# Antibody Fv variants against a DUF4176 domain-containing protein

The target, a DUF4176 domain-containing protein from Eubacteriales: MRIMNQKVEHKRYGIGTIFVLKGKKVYVAFGKLYGDMAFPYPKVFEGDMKLVNQELQEELMEELA

The starting antibody Fv: VH: QVQLVQSGAEVKKPGSSVKVSCKASGYDFILYSIEWVRQAPGQGLEWMGIIYPAAGDIDYNQRFKGRVTITADESTSTAYMELSSLRSEDTAVYYCARFLYENGELDNLWGQGTLVTVSS VL: DIVMTQTPLSLSVTPGQPASISCRSSQSVADDDGYNNLHWYLQKPGQSPQLLIYEASNRASGVPDRFSGSGSGTDFTLKISRVEAEDVGVYYCMQRRQSPPTFGQGTKLEIK

Co-folded model of the target and the binder:
Amino acid sequence: MRIMNQKVEHKRYGIGTIFVLKGKKVYVAFGKLYGDMAFPYPKVFEGDMKLVNQELQEELMEELA
Amino acid sequence: QVQLVQSGAEVKKPGSSVKVSCKASGYDFILYSIEWVRQAPGQGLEWMGIIYPAAGDIDYNQRFKGRVTITADESTSTAYMELSSLRSEDTAVYYCARFLYENGELDNLWGQGTLVTVSS
Amino acid sequence: DIVMTQTPLSLSVTPGQPASISCRSSQSVADDDGYNNLHWYLQKPGQSPQLLIYEASNRASGVPDRFSGSGSGTDFTLKISRVEAEDVGVYYCMQRRQSPPTFGQGTKLEIK
């Protein structure tokens, strides 16, 4: 909920925006070249992707711990 | 069952417009992009454009820009492609397709196609 | 636009024999991390195209393991280890590295 519309940085796809959190998946828009993608939530945040907002990223990591 | 169902075949005169519909069922429409590809009789595939329904972003193949309009209606789970100023060389089967990468795996499904015939 | 060139344009194969289709791009379709934005589709007679291989070498869900893809950068190959009657159709490569995405001209596969 709190991460909706937040920017993320993915190791492969670069900067994207979260647009849906549904089930155990997070859906991210990366723009015209890469388009929309789905990732396992919250597992994707354990390595390949992080929230650009550092405070929210730290909060997310604490909730996962 | 997951499917994309397109509107029926059309016969059009040069200079007119056609609007093809693509109704999605069996999945959450907003989660997938919809792209349009055409195929002239006996020819290969030509990409026309894509819409990302959540953000409303659209990318057109520049060769069609100015004549093609792609839209989506979330309330009916339907995408549309309108091609204006039709010419005989626009005679083709028009396909819609959904597109999503999920954890590195590509999910792609096509509609049945809509034949548009442009003749005098 | 990135031009995709397939060879051969037509292929006639005895059932059970291998087939190989080449796809070459006018410029690299690899992204900055080396992943190839190159996909293969099959259009069976009277049907819509269906995805076979994505990112050069990954089989789409439900695609038999007799289909394999290889290559990188500008030079790609689709192989069918043992052709079956259901493999008849037109094969297209497609790049998504650069807008507009573009297709090869197609390779028609027939059974001898």
């Amino acid at each position: 909920m709190r991460i909706m519309n937040q920017k993320v940085e993915h190791k492969r796809y670069g900067i994207g925006t979260i647009f849906v959190l549904k089930g155990k998946k997070v859906y991210v828009a990366f723009g015209k070249l890469y388009g929309d993608m789905a990732f396992p939530y919250p597992k994707v945040f354990e390595g390949d992707m992080k929230l650009v907002n550092q405070e929210l990223q730290e909060e997310l990591m604490e909730e996962l711990a | 069952q997951v499917q994309l169902v397109q509107s029926g075949a059309e016969v059009k005169k040069p200079g007119s417009s056609v609007k093809v519909s693509c109704k999605a069922s069996g999945y959450d429409f907003i989660l997938y992009s919809i792209e349009w590809v055409r195929q002239a009789p006996g020819q290969g595939l030509e990409w026309m454009g894509i819409i990302y329904p959540a953000a409303g972003d659209i990318d057109y193949n520049q060769r069609f820009k100015g004549r093609v309009t792609i839209t989506a209606d979330e309330s009916t789970s339907t995408a549309y492609m309108e091609l204006s100023s039709l010419r005989s060389e626009d005679t083709a089967v028009y396909y819609c397709a959904r597109f999503l990468y999920e954890n590195g795996e590509l999910d792609n499904l096509w509609g049945q196609g809509t034949l548009v015939t442009v003749s005098s | 636009d990135i031009v995709m060139t397939q060879t051969p344009l037509s292929l006639s194969v005895t059932p059970g024999q291998p087939a190989s289709i080449s796809c070459r791009s006018s410029q690299s379709v690899a992204d900055d991390d080396g992943y190839n934005n190159l996909h293969w589709y099959l259009q069976k007679p009277g049907q819509s195209p269906q995805l076979l291989i994505y990112e050069a070498s990954n089989r789409a869900s439900g695609v038999p393991d007799r289909f394999s893809g290889s290559g990188s950068g500008t030079d790609f190959t689709l192989k069918i280890s043992r052709v079956e009657a259901e493999d008849v159709g037109v094969y297209y490569c497609m790049q998504r590295r650069q807008s507009p995405p573009t297709f090869g001209q197609g390779t028609k596969l027939e059974i001898k």

The site combined a strand surface, including Phe19, Val20, Tyr27 and Asp36 to Pro40, with loops carrying Arg12 and Lys32 to Gly35. Target residues have no prefix here, while H: and L: mark the antibody's heavy and light chains, each numbered sequentially rather than by an antibody scheme.

At the start, CDR-H3 formed main-chain hydrogen bonds with Ala38, CDR-H1 and CDR-H2 covered the hydrophobic patch around Phe19, and the light chain engaged Arg12. All structures and outcomes were computed, and nothing was measured at the bench. Each trial was compared with the parent sequence, meaning the best design up to that point.

## Trial 1: H:p.Tyr52Asn and H:p.Ile58Trp

Together, H:p.Tyr52Asn and H:p.Ile58Trp left predicted affinity about the same. In CDR-H2, H:Tyr52 had rested against Gly35 and Asp36, whereas asparagine hydrogen-bonded to Asp36. H:Trp58 only grazed Lys32, losing the backbone hydrogen bond of H:Ile58. Elsewhere, H:Ile30 reached Val20 and H:Ser33 bonded to Asp36, but H:Asn103 left Pro40. Gains and losses may have cancelled, and neither change was kept.

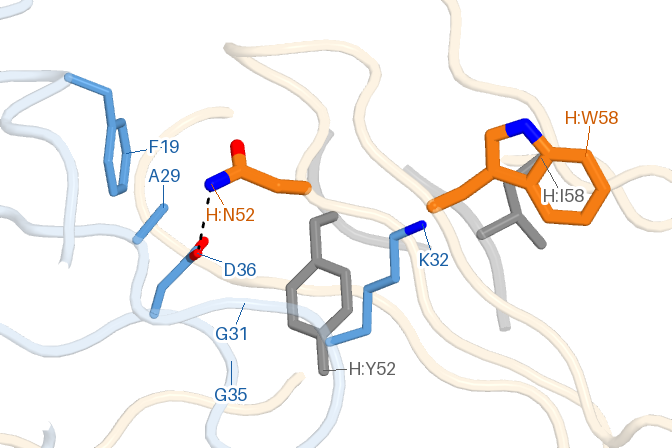
H:p.Tyr52Asn and H:p.Ile58Trp, with old side chains in gray, new ones in orange, and target Phe19, Ala29, Gly31, Lys32, Gly35 and Asp36 in blue. Dashes in these pictures mark polar contacts in a single prediction; the text goes by what most predictions agree on, which may be fewer bonds.

## Trial 2: H:p.Phe99Arg and L:p.Asp33Lys

With H:p.Phe99Arg and L:p.Asp33Lys, predicted affinity increased greatly, and both entered the parent sequence. The contacts offered little explanation. In CDR-H3, H:Phe99 had brushed Tyr34, and arginine brushed Tyr34 and Gly35. The CDR-L1 residue stayed at the fringe of Lys11 and Arg12 despite its reversed charge, and H:Asn103 lost its packing against Pro40. The gain could not be assigned to either change alone.

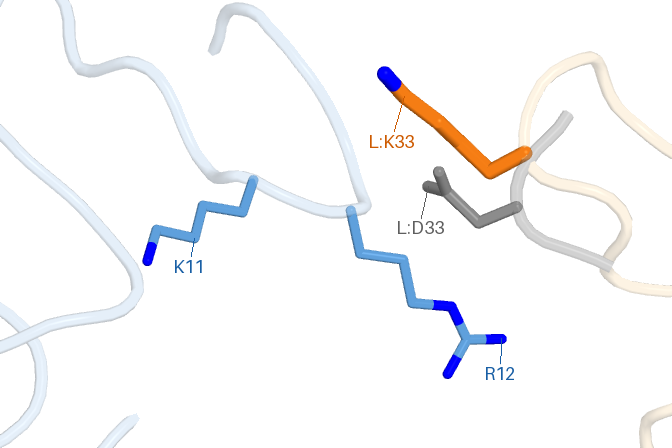
L:p.Asp33Lys beside target Lys11 and Arg12.

## Trial 3: H:p.Leu31Ile and L:p.Arg96Ser

The pair H:p.Leu31Ile and L:p.Arg96Ser was disfavored by the calculation and dropped. H:Leu31 in CDR-H1 had spanned Val20 and Tyr27, but isoleucine, which branches closer to the backbone, held only Tyr27. In CDR-L3, arginine and serine alike made marginal contact with Leu33. Losing Val20 was the more visible cost, although this trial did not separate the changes.

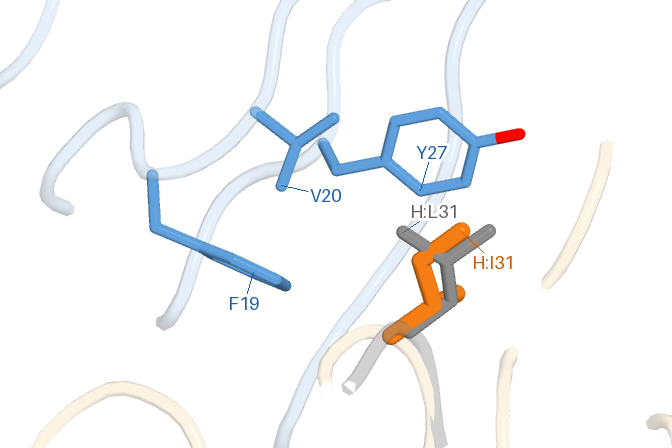
H:p.Leu31Ile with target Phe19, Val20 and Tyr27.

## Trial 4: L:p.Tyr35Ala and L:p.Arg97Tyr

Combining L:p.Tyr35Ala with L:p.Arg97Tyr was expected to reduce affinity, so the parent sequence stood. L:Tyr35 in CDR-L1 had lain against Arg12, and alanine scarcely reached it. An aromatic ring offers arginine a broad surface, and its removal plausibly contributed. The CDR-L3 residue skimmed Leu33 before and after.

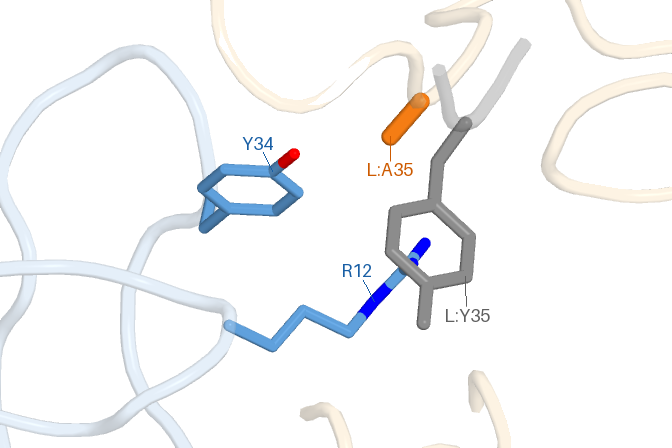
L:p.Tyr35Ala with target Arg12 and Tyr34.

## Trial 5: H:p.Tyr32Asn

On its own, H:p.Tyr32Asn decreased predicted affinity and was not retained. Neither side chain at this CDR-H1 position contacted the target consistently, so direct contacts did not explain the result. The ring may have supported the neighbouring binding loops.

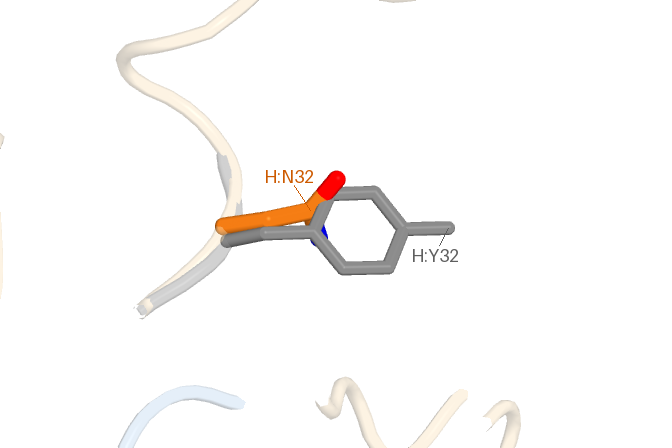
H:p.Tyr32Asn, with no target residue near enough to draw.

## Trial 6: H:p.Ala55Glu

The change H:p.Ala55Glu was favored by the calculation and carried forward. Alanine at this CDR-H2 position had made no lasting contact, whereas glutamate extended across Phe19 and Ala29. It also brought a negative charge close to Asp36. The added packing, probably through its methylene groups, appeared to outweigh any repulsion.

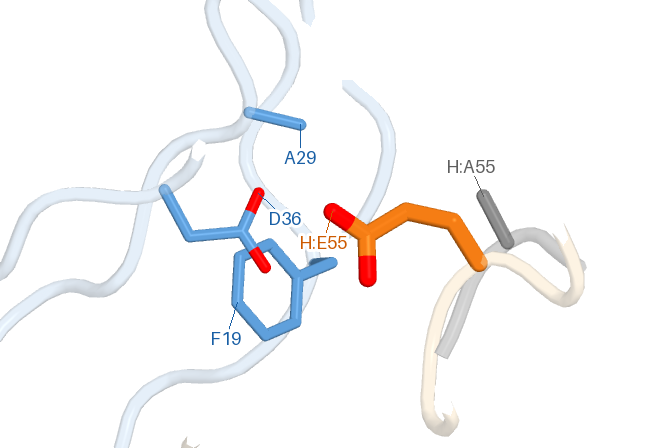
H:p.Ala55Glu with target Phe19, Ala29 and Asp36.

## Trial 7: H:p.Glu55Trp and L:p.Tyr35Glu

After H:p.Glu55Trp and L:p.Tyr35Glu, predicted affinity decreased, and both were set aside. H:Trp55 removed the like-charge pairing with Asp36 and still met Ala29, but lost Phe19. L:Glu35 stayed against Arg12 and added a salt bridge to it. The charges looked better matched at both sites, so the cost may have lain in losing the Phe19 contact, the tyrosine ring, or both.

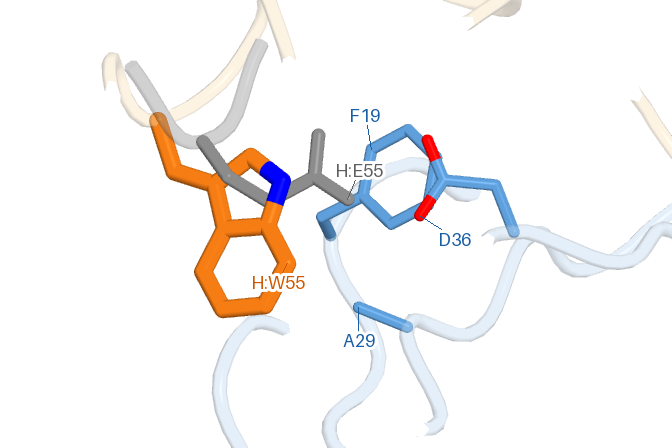
H:p.Glu55Trp with target Phe19, Ala29 and Asp36.

## Trial 8: H:p.Leu100Ile and H:p.Tyr101Leu

The adjacent CDR-H3 changes H:p.Leu100Ile and H:p.Tyr101Leu were expected to reduce affinity and were not kept. H:Ile100 still sat against Tyr27, Asp36 and Met37. H:Leu101 preserved the Met37 packing and the main-chain hydrogen bond to Ala38, but lost the one that tyrosine made to Asp36 in the parent sequence. Altered side-chain shapes may have shifted the loop along the target strand.

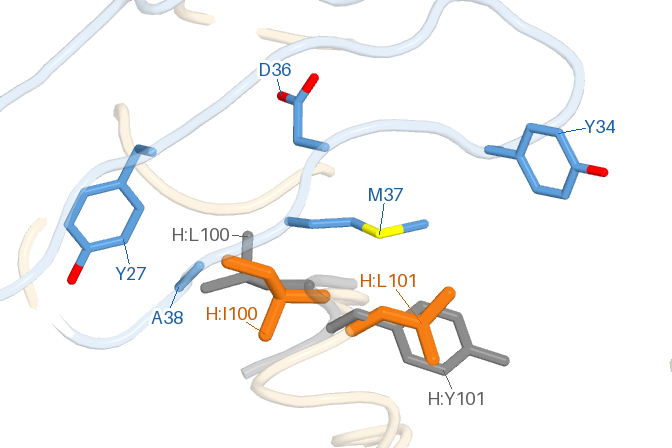
H:p.Leu100Ile and H:p.Tyr101Leu with target Tyr27, Tyr34, Asp36, Met37 and Ala38.

## Trial 9: H:p.Asp59Glu

Introducing H:p.Asp59Glu made little difference to predicted affinity, and aspartate stayed. H:Asp59 in CDR-H2 had both packed against Lys32 and formed a salt bridge with it. The longer glutamate kept only the packing, suggesting that this ion pair contributed little.

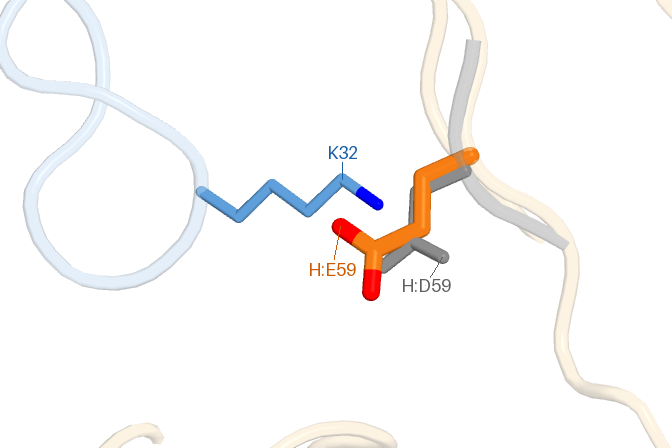
H:p.Asp59Glu beside target Lys32.

## Trial 10: H:p.Ile58Val

The calculation treated H:p.Ile58Val as roughly neutral, and the parent sequence was unchanged. By this stage H:Ile58 only skirted Lys32, and valine had no persistent target contact. Trimming so peripheral a side chain apparently cost little.

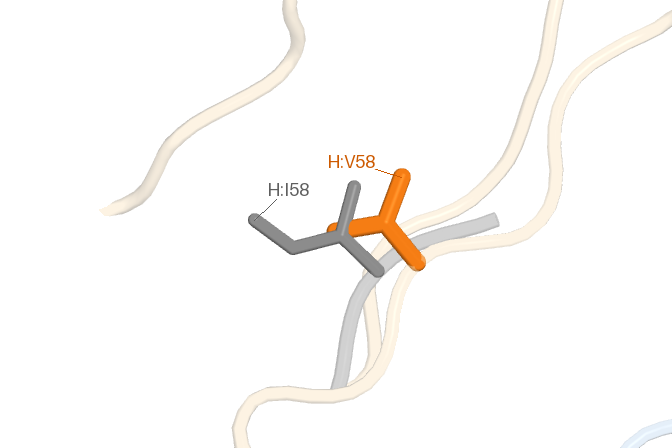
H:p.Ile58Val, with no target residue close enough to show.

## Trial 11: H:p.Leu31Ile

Made alone, H:p.Leu31Ile decreased predicted affinity, so leucine remained. As in trial 3, isoleucine kept Tyr27 and gave up Val20. Because these isomers have similar size and hydrophobicity, the result pointed to shape, with leucine's more distant branch seemingly better placed to bridge the patch.

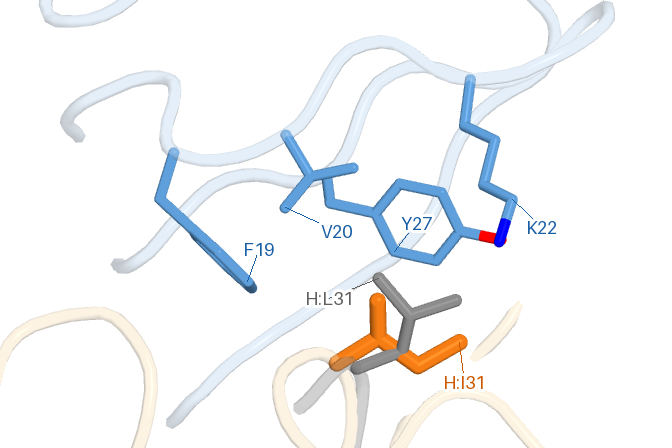
H:p.Leu31Ile with target Phe19, Val20, Lys22 and Tyr27.

## Trial 12: L:p.Asn37Leu and L:p.Ser99Tyr

The light-chain pair L:p.Asn37Leu and L:p.Ser99Tyr was expected to enhance affinity and joined the parent sequence. L:Asn37 in CDR-L1 had hardly met Leu33, whereas leucine settled against Leu33 and Tyr34, a suitable match for their hydrophobic surfaces. In CDR-L3, L:Ser99 had lacked a stable contact, but tyrosine lay along Lys32 and hydrogen-bonded to its backbone. Either change, or both, could have supplied the gain.

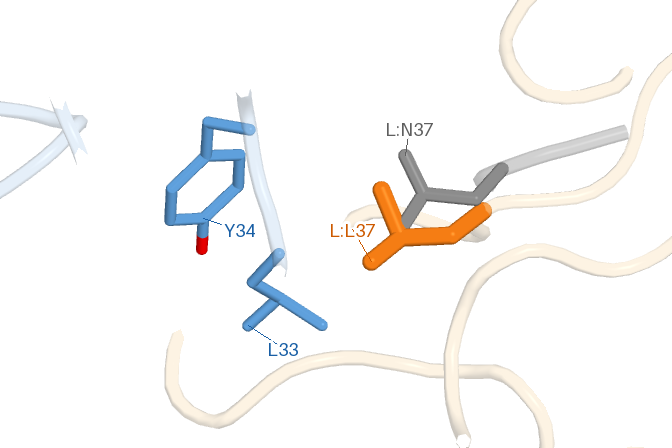
L:p.Asn37Leu with target Leu33 and Tyr34.

## Trial 13: H:p.Tyr101Val

With H:p.Tyr101Val, predicted affinity held about level, and the change was not adopted. Valine preserved the main-chain hydrogen bonds to Asp36 and Ala38 and the packing against Met37, although L:Leu37 lost Tyr34. This position seemed to depend more on backbone placement than on an aromatic ring.

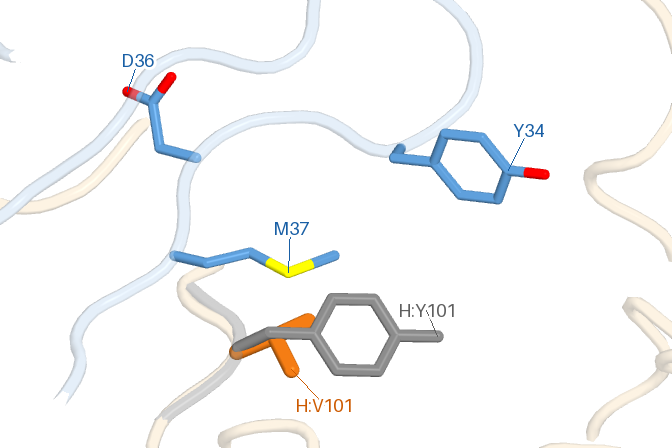
H:p.Tyr101Val with target Tyr34, Asp36 and Met37.

## Trial 14: H:p.Asp28Ile and L:p.Tyr99Ser

Taken together, H:p.Asp28Ile and L:p.Tyr99Ser were neither favored nor disfavored by the calculation, and neither was kept. In CDR-H1, isoleucine replaced the salt bridge to Lys22 with packing against it. Returning to L:Ser99 removed that position's contacts with Lys32. This hinted that L:Leu37 mattered more in trial 12, but H:Ile28 could also have offset the loss of tyrosine.

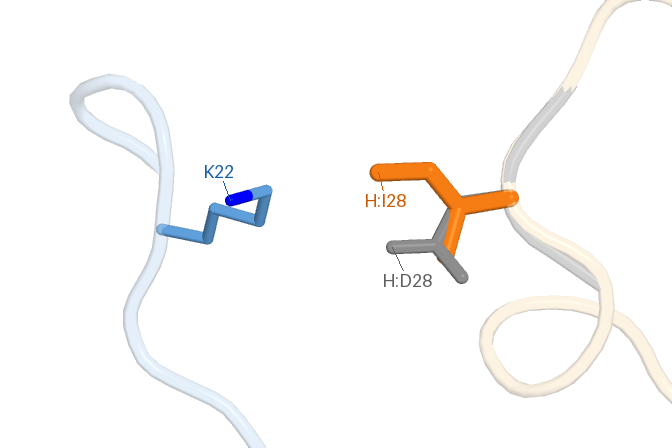
H:p.Asp28Ile beside target Lys22.

## Trial 15: L:p.Tyr35Arg and L:p.Arg96Lys

When L:p.Tyr35Arg was paired with L:p.Arg96Lys, predicted affinity decreased and the parent sequence stood. In place of tyrosine's packing against Arg12, L:Arg35 bonded to the Arg12 backbone and lay against Tyr13 and Tyr34. However, it put a positive charge beside Arg12, which lost its salt bridge to L:Glu55, and L:Leu37 came away from Tyr34. Repulsion was a plausible cause, though not isolated. L:Lys96, like the arginine before it, only grazed Leu33.

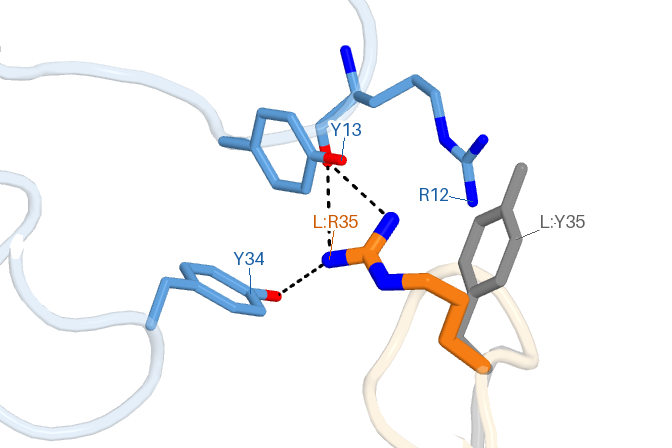
L:p.Tyr35Arg with target Arg12, Tyr13 and Tyr34.

## Trial 16: H:p.Leu100Asp and H:p.Asn103Thr

The variant carrying H:p.Leu100Asp and H:p.Asn103Thr was disfavored by the calculation and discarded. H:Thr103 reproduced asparagine's main-chain bond to Ala38 and its contact with Pro40. H:Asp100, however, lost all of leucine's packing against Tyr27, Asp36 and Met37. The H:Tyr101 bond to Asp36 also disappeared, as did the packing of H:Glu55 with Phe19 and L:Leu37 with Tyr34. Aspartate was the likelier cause, since a short carboxylate is poorly suited to a hydrophobic surface bordered by another acid.

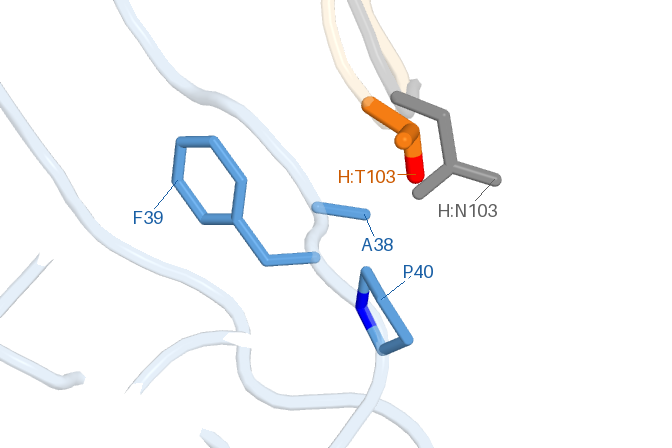
H:p.Asn103Thr with target Ala38, Phe39 and Pro40.

## Trial 17: H:p.Asp59Glu and H:p.Tyr101Met

The combination of H:p.Asp59Glu and H:p.Tyr101Met left predicted affinity essentially unchanged and was not carried forward. This time H:Glu59 kept the salt bridge to Lys32 as well as the packing. H:Met101 maintained the main-chain bonds to Asp36 and Ala38 and the contact with Met37, again suggesting that the ring was dispensable.

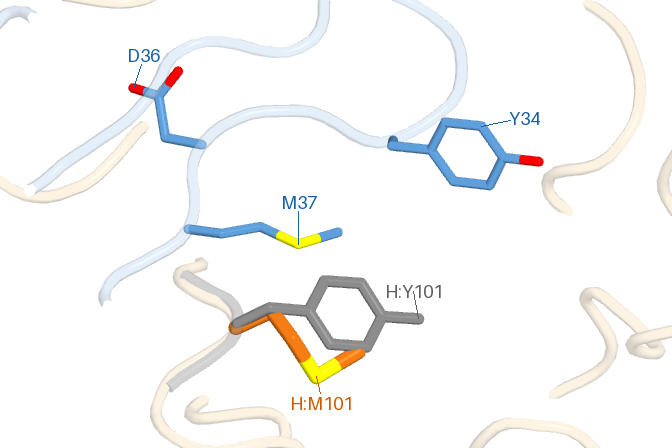
H:p.Tyr101Met with target Tyr34, Asp36 and Met37.

## The design with the changes from trials 2, 6 and 12

The best design overall was the parent sequence established in trial 12: VH: QVQLVQSGAEVKKPGSSVKVSCKASGYDFILYSIEWVRQAPGQGLEWMGIIYPAEGDIDYNQRFKGRVTITADESTSTAYMELSSLRSEDTAVYYCARRLYENGELDNLWGQGTLVTVSS VL: DIVMTQTPLSLSVTPGQPASISCRSSQSVADDKGYNLLHWYLQKPGQSPQLLIYEASNRASGVPDRFSGSGSGTDFTLKISRVEAEDVGVYYCMQRRQYPPTFGQGTKLEIK

It carried H:p.Ala55Glu, H:p.Phe99Arg, L:p.Asp33Lys, L:p.Asn37Leu and L:p.Ser99Tyr. Its predicted affinity was far above that of the start, and its interface was modelled with confidence. In this model, H:Arg99 hydrogen-bonded to the Tyr34 backbone, and L:Asp31, originally paired with Arg12, packed against and hydrogen-bonded to Tyr34.

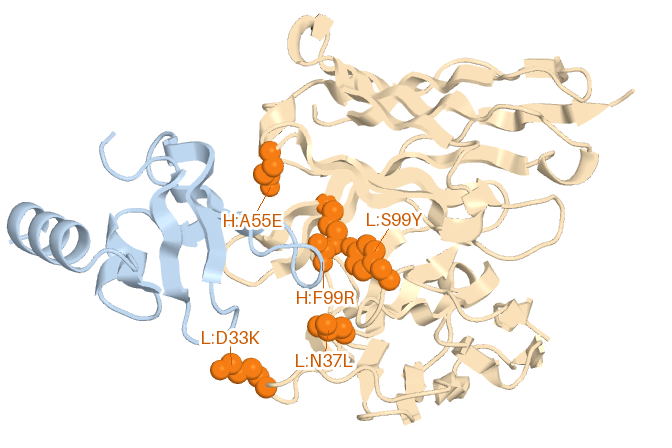
The whole final complex, with the target in pale blue, the antibody in pale orange and side chains that differ from the start as orange spheres.

## What this target wants from a binder

The predictions favored a CDR-H3 whose backbone paired with Asp36 and Ala38, with H:Leu100 filling the surface between Tyr27 and Met37. H:Tyr101 could give way to valine or methionine in variants that preserved this pairing. On the neighbouring strands, the calculation preferred H:Leu31 across Val20 and Tyr27, and the reach of H:Glu55 to Phe19 and Ala29. It also preferred H:Tyr32 to asparagine, despite the lack of a steady contact.

At the target's loops, the favored arrangement placed aromatic L:Tyr35 and acidic L:Glu55 at Arg12, and hydrophobic L:Leu37 against Leu33 and Tyr34. H:Arg99 and L:Lys33 gave the largest predicted gain as a pair, for reasons that remained unclear. Positions facing Lys22 and Lys32 appeared more forgiving.

The predictions argued against isoleucine in place of H:Leu31. With less certainty, because the changes came in pairs, they also argued against replacing L:Tyr35, putting tryptophan in place of H:Glu55, or exchanging H:Leu100 for an acidic or β-branched residue.